Student: A phenylalanine on one helix of the target, DNA-directed RNA polymerase subunit Rpo6, meets a cluster of side chains from this 92-residue minibinder.

The target sequence is: MSSYLESQELRKKYKEVREYVKIGPIFLTRYEKARIVGARALQISFGAPILVEKPKDMIDPIRIAQLELKSGILPLTIRREHPTDKSNFQDVPINKLILKKD

The starting binder is: NMVPLDDKIFNKVIRSFRKVARYSVKVLKGEDTLTEKDFKIINKVMGIVEDKAEEIFARELSKGNKKVSFKEFIKQLHELLDSQLAEEVKKL

Structure prediction before any mutation:
């Protein structure tokens, strides 16, 4: 039932993201992921409230930050600059970008 | 969020940044393990981050301050870590 509908919803999402993103790929890059997870893990290490439900035994701030990113709850934006004109940039909410698995 | 300029806070920050550095190198390389070359990069970059942290503490103490804005302190160090790791991993 839902496999066909899920495929069509995914195609629609990819098209919408492609039209929205002016600079860079539709995916969150490895560099951007490392920066976001690192920054969030530091906040968690120093007592920031955790934004997701997690297994009770998950205490590693980096793993918690990864779970928060995967859940889509992080209200963060990233700045992407045009490679040849740094005054040409786009601030992109990370929740607009497609997360690659692994 | 003013934190005291003491060794306990300093050492906790550096330990946390070292964990983040290890994670970041794995992600930037797309690999799940760290090699001897990776640890050399991490140690080099962490030396730079630690020197900057000492510079910030020394500068604030010279102004007569006993505390520093934790948010700004972490932001400056993280920006430095991020840029330095990206440069070093490119050389691999």
């Amino acid at each position: 039932m839902s496999s066909y509908l899920e495929s069509q919803e995914l195609r629609k999402k990819y098209k919408e993201v492609r039209e929205y993103v002016k600079i860079g790929p539709i995916f969150l890059t490895r560099y951007e992921k490392a920066r976001i997870v690192g920054a969030r893990a530091l906040q968690i290490s120093f007592g920031a409230p955790i934004l997701v439900e997690k297994p009770k035994d998950m205490i590693d701030p980096i793993r918690i930050a990864q779970l928060e990113l995967k859940s889509g709850i992080l209200p963060l934006t990233i700045r992407r600059e045009h490679p040849t004109d740094k005054s040409n940039f786009q601030d992109v909410p990370i929740n607009k970008l497609i997360l690659k698995k692994d | 969020n003013m934190v005291p300029l003491d060794d306990k806070i300093f050492n906790k920050v550096i330990r946390s940044f070292r964990k983040v550095a290890r994670y970041s190198v794995k992600v930037l390389k797309g690999e799940d393990t760290l090699t001897e070359k990776d640890f050399k990069i991490i140690n080099k970059v962490m030396g730079i981050v630690e020197d900057k942290a000492e510079e910030i503490f020394a500068r604030e103490l010279s102004k007569g301050n006993k505390k520093v804005s934790f948010k700004e302190f972490i932001k400056q160090l993280h920006e430095l870590l991020d840029s330095q790791l990206a440069e070093e991993v490119k050389k691999l």

Tutor: That is target F46, at one end of a helical surface running past L42 and R35 to Y31. Every structure and effect here comes from computational prediction, not measurement.

Student: Would H78D+A86G make the binder better?

Tutor: Probably not; it looks far worse. Binder H78 originally rests against target R35, A39 and L42, and binder A86 against target Y31. The mutant has no reliable pose. Both edits shorten contacting side chains, but their effects can't be separated.

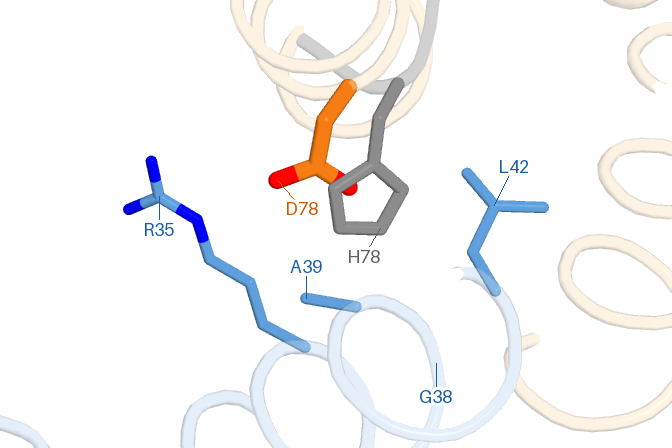
H78D beside target R35, G38, A39 and L42, with the old side chain gray, the new one orange and target residues blue. Each close-up shows one of several predicted models, with close polar atoms joined by dashes; the discussion ignores those that don't recur across predictions.

Student: Could V13D+Y23W give a tighter hold on the target?

Tutor: No, the predicted hold is looser. Binder V13 starts against target F46, and binder Y23 against target V37, I62 and Q66. The mutant's placement is uncertain; a charge beside F46 or the bulkier tryptophan could be responsible.

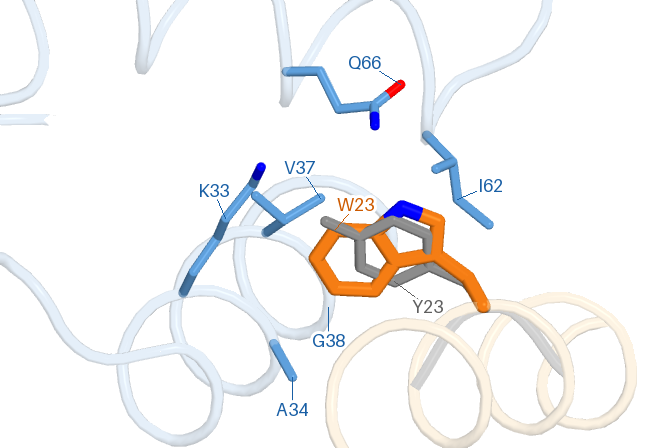
Y23W, laid onto the earlier pose, near target V37, I62 and Q66.

Student: Relative to the start, is V3L a tighter or looser binder?

Tutor: Tighter, by prediction, so it becomes the current lead. Valine makes no consistent contact, whereas the longer leucine reaches target F46, probably covering more of its nonpolar ring. Binder K12 also gains a hydrogen bond to the target's S45 backbone, and binder F70 meets target Q43.

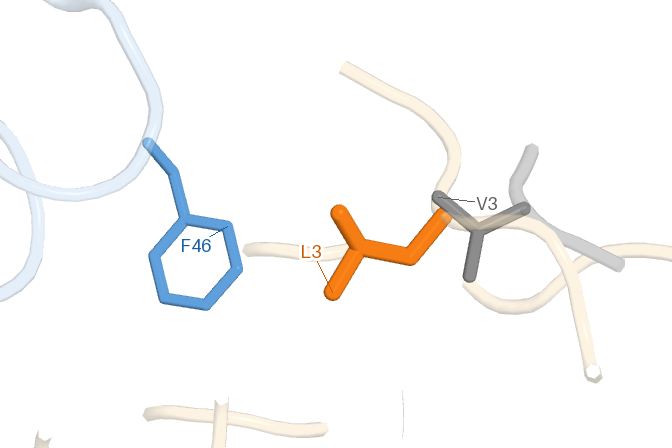
V3L beside target F46.

Student: Is V13Y a gain-of-affinity edit?

Tutor: No, predicted affinity falls sharply. Valine sits against target F46, and with tyrosine no dependable pose emerges. The space may be too tight for a large ring.

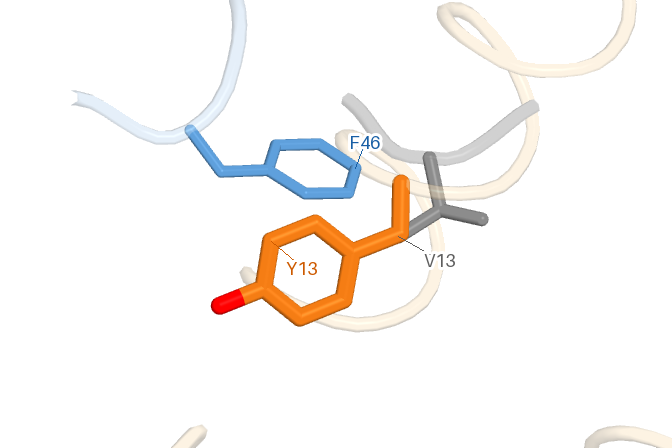
V13Y beside target F46.

Student: What is the net effect of L3W+G30H?

Tutor: A large net loss in predicted binding. Tryptophan still touches target F46, and loop position 30 goes from grazing target R30 to contacting target D102. Binder S16 gains contact with F46, while binder F70 loses target Q43. These contacts don't clearly explain the loss.

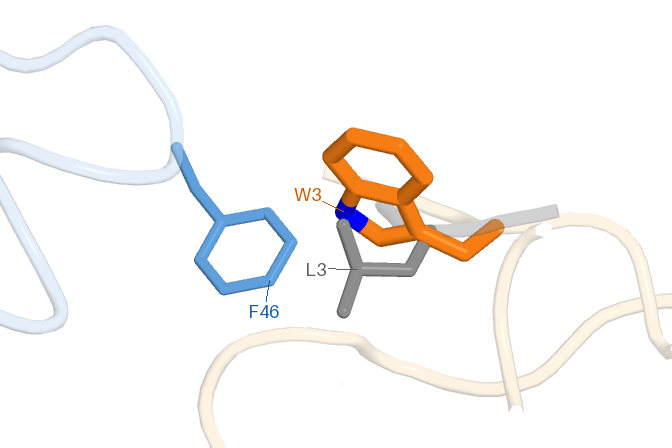
L3W beside target F46.

Student: Suppose I introduce Y23F+H78D. What happens to binding?

Tutor: It is expected to drop steeply. The edits remove a hydroxyl from the ring lying against target V37, I62 and Q66, and put an acid where histidine meets target R35, G38, A39 and L42. No trustworthy pose remains. Both mutants containing H78D fare badly, which casts suspicion on aspartate without isolating it.

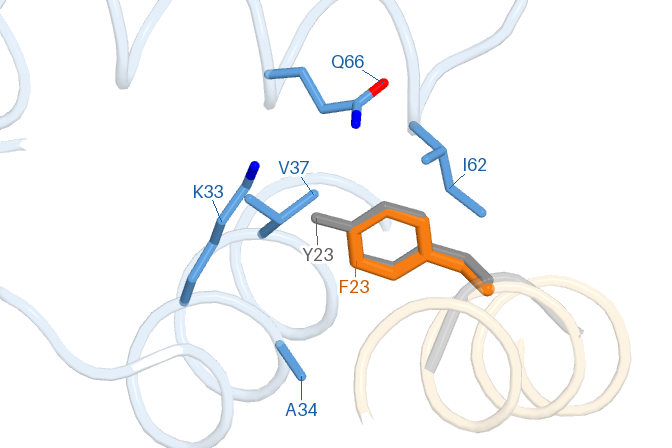
Y23F near target V37, I62 and Q66.

Student: Would I9T+K75G improve the binder?

Tutor: Probably, yes, and by a lot. Binder positions 9, in helix 1, and 75, in helix 3, make no consistent target contact before or after, so the contacts offer no explanation. Both edits join V3L in the current lead.

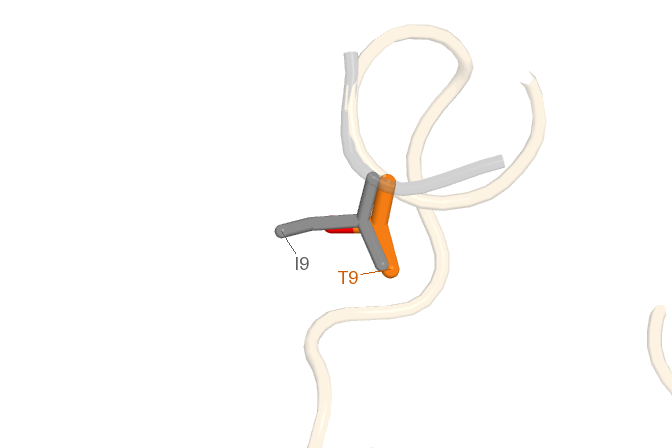
I9T, with no target residue close enough to draw.

Student: Could D82M tighten the hold?

Tutor: Yes, the modelled hold is tighter, and the current lead takes on D82M. In helix 3, aspartate touches only target R35, while methionine spans target Y31, A34 and R35. Its flexible, nonpolar chain probably suits the ring, the methyl group and arginine's hydrocarbon stem. Binder V27 also picks up target K33, while binder H78 loses target G38.

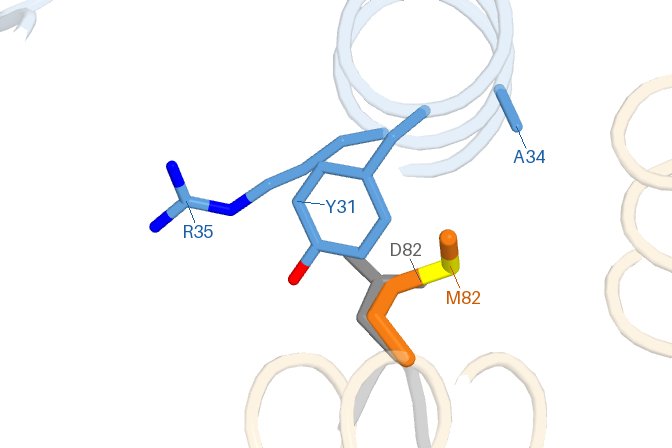
D82M beside target Y31, A34 and R35.

Student: Is F17M tighter or looser than the current lead?

Tutor: Neither; predicted affinity is about equal, so F17 stays. Both side chains reach from helix 1 to target L42, suggesting that nonpolar contact matters more here than an aromatic ring.

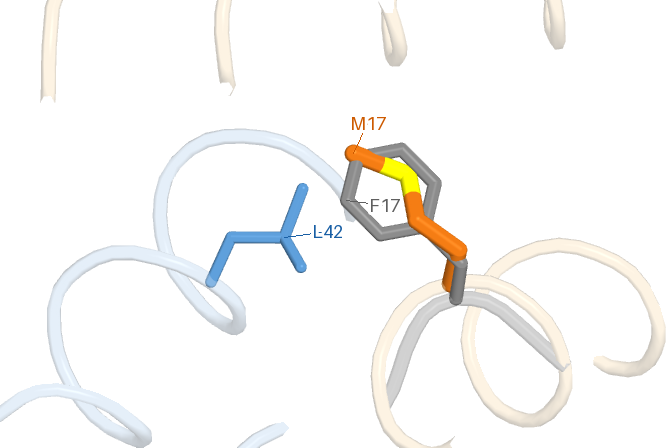
F17M beside target L42.

Student: Does V13A gain affinity?

Tutor: No, computed affinity is essentially unchanged, and valine stays. Alanine only grazes target F46, but binder I74 now reaches that ring and binder F70 meets target L42, perhaps compensating. Shrinking this position seems easier to accommodate than enlarging it to tyrosine.

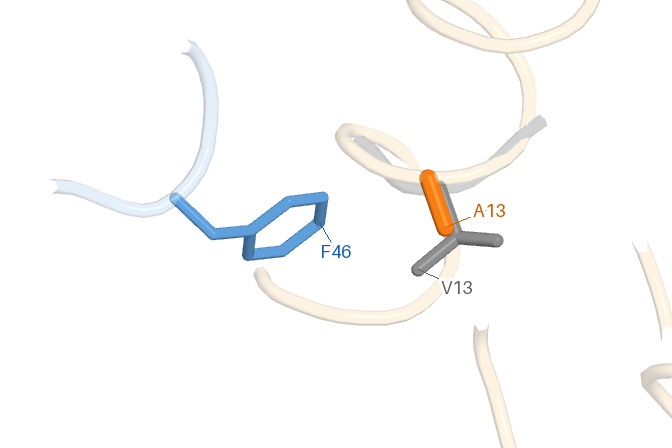
V13A beside target F46.

Student: What does F70D do to binding overall?

Tutor: It brings a large predicted loss. The binder's phenylalanine lies against target Q43 and F46, while aspartate keeps no lasting contact. Losing the ring-to-ring packing is the likely cause, even though binder I74 gains contact with F46.

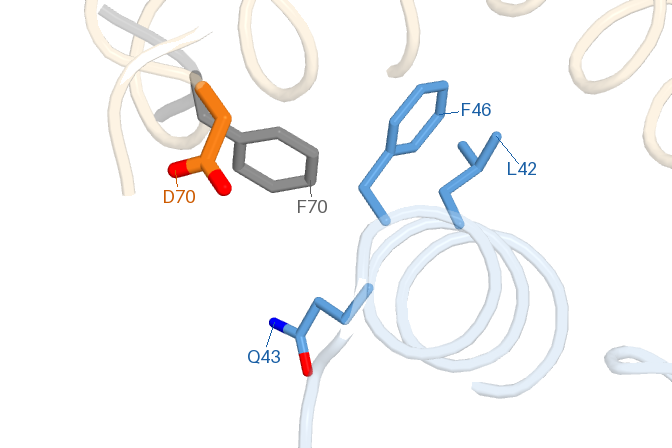
F70D near target L42, Q43 and F46.

Student: What happens if I introduce H78Q?

Tutor: Predicted binding stays put, and the current lead keeps histidine. Glutamine preserves the packing against target A39 and L42, and trades packing against target R35 for a hydrogen bond to its backbone. A neutral polar chain of similar reach apparently fits, where the shorter, charged aspartate may not.

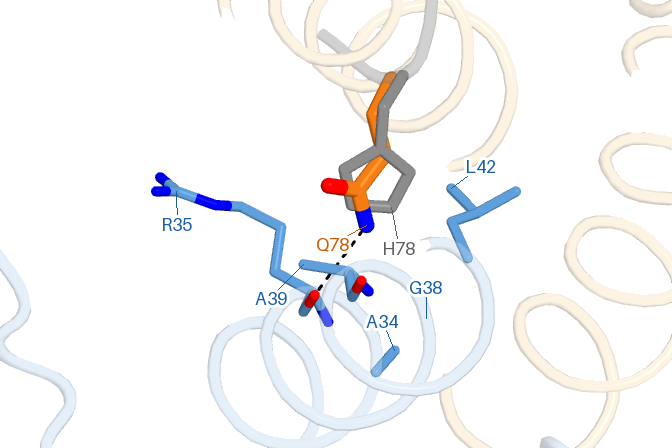
H78Q beside target R35, A39 and L42.

Student: Would K12D make the binder better?

Tutor: Probably not; it looks unchanged, so lysine stays. Aspartate still touches target F46, but the hydrogen bond to target S45 disappears, as does binder L3's contact with F46. Neither seems indispensable in this mutant.

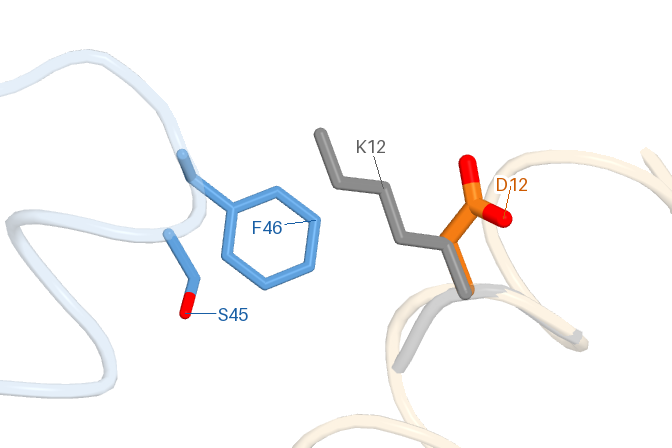
K12D beside target S45 and F46.

Student: Could L28K give a firmer hold?

Tutor: No, the predicted hold is much looser. Leucine in helix 1 rests against target Y31, whereas lysine finds no stable partner. Binder M82 and A86 also lose Y31, and binder V27 loses target K33. The charge plausibly unsettles the whole nonpolar cluster.

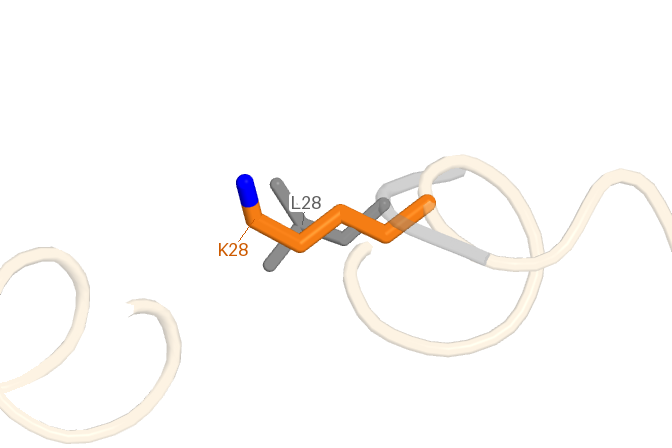
L28K, with the old binder laid onto the new pose and no target residue close enough to draw.

Student: Against the current lead, is L28A+F70I tighter or looser?

Tutor: Far looser, as modelled. Binder position 28 exchanges packing against target Y31 for a backbone hydrogen bond to target R30, and binder A86 loses Y31 too. Binder position 70 loses target Q43 and only brushes target F46. Thinner packing at both ends probably hurts, though neither edit is isolated.

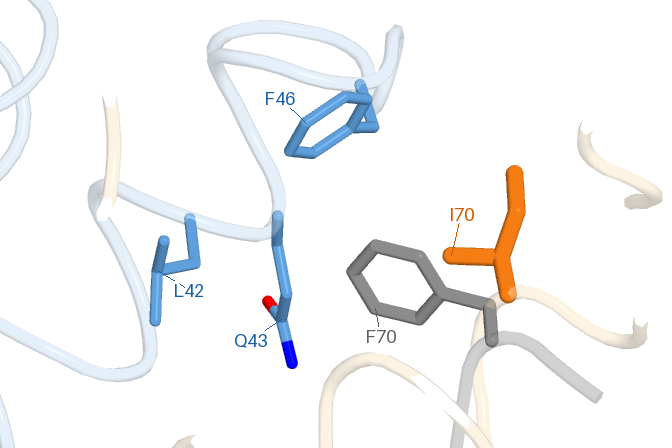
F70I near target L42, Q43 and F46.

Student: Does Q76E+M82I raise affinity?

Tutor: No, predicted affinity is about the same, so neither edit is kept. Binder position 76 has no regular target contact either way. Isoleucine covers target Y31, A34 and R35 as methionine does, consistent with a preference for nonpolar side chains there.

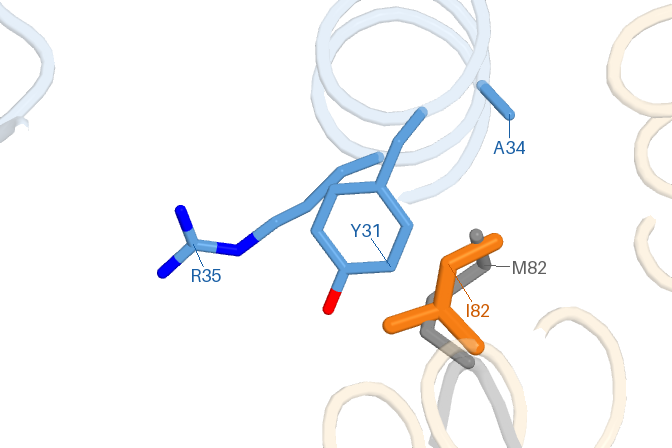
M82I beside target Y31, A34 and R35.

Student: Which design ranks best overall?

Tutor: The one carrying V3L+I9T+K75G+D82M. It ranks far above the start, and its interface is predicted with confidence.

Its sequence is: NMLPLDDKTFNKVIRSFRKVARYSVKVLKGEDTLTEKDFKIINKVMGIVEDKAEEIFARELSKGNKKVSFKEFIGQLHELLMSQLAEEVKKL

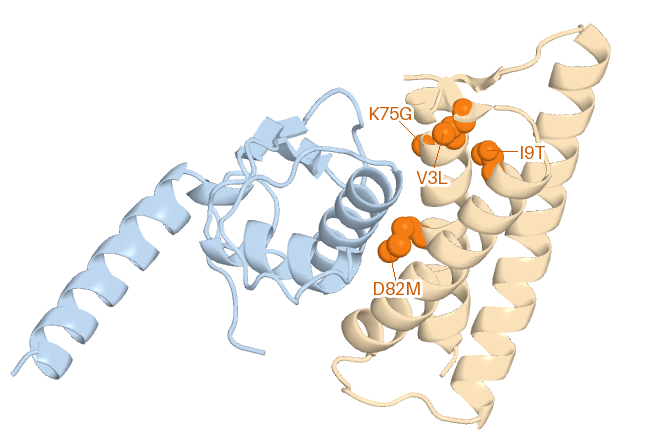
The whole final complex, with the target pale blue, the binder pale orange and side chains that differ from the start as orange spheres.

Student: So what does this target want from a binder?

Tutor: The predictions favor nonpolar packing around both of the site's aromatic rings. Target F46 suits binder F70, a leucine at 3 and a compact valine or alanine at 13. Target Y31 suits binder L28 and a methionine or isoleucine at 82, with A86 alongside.

Between them, target L42 accepts phenylalanine or methionine at binder position 17, and histidine or glutamine at 78. The best design also keeps binder Y23 against target V37, I62 and Q66, and has a salt bridge from binder E79 to target R35, though no mutant isolates either. Binder T9 and G75 are favored as a pair, for unclear reasons.

The predictions argue against lysine at binder position 28, aspartate at 70 and tyrosine at 13. Aspartate at 13 or 78, tryptophan at 3 or 23, and smaller side chains at 28 and 70 are also suspect, though that evidence comes from paired edits.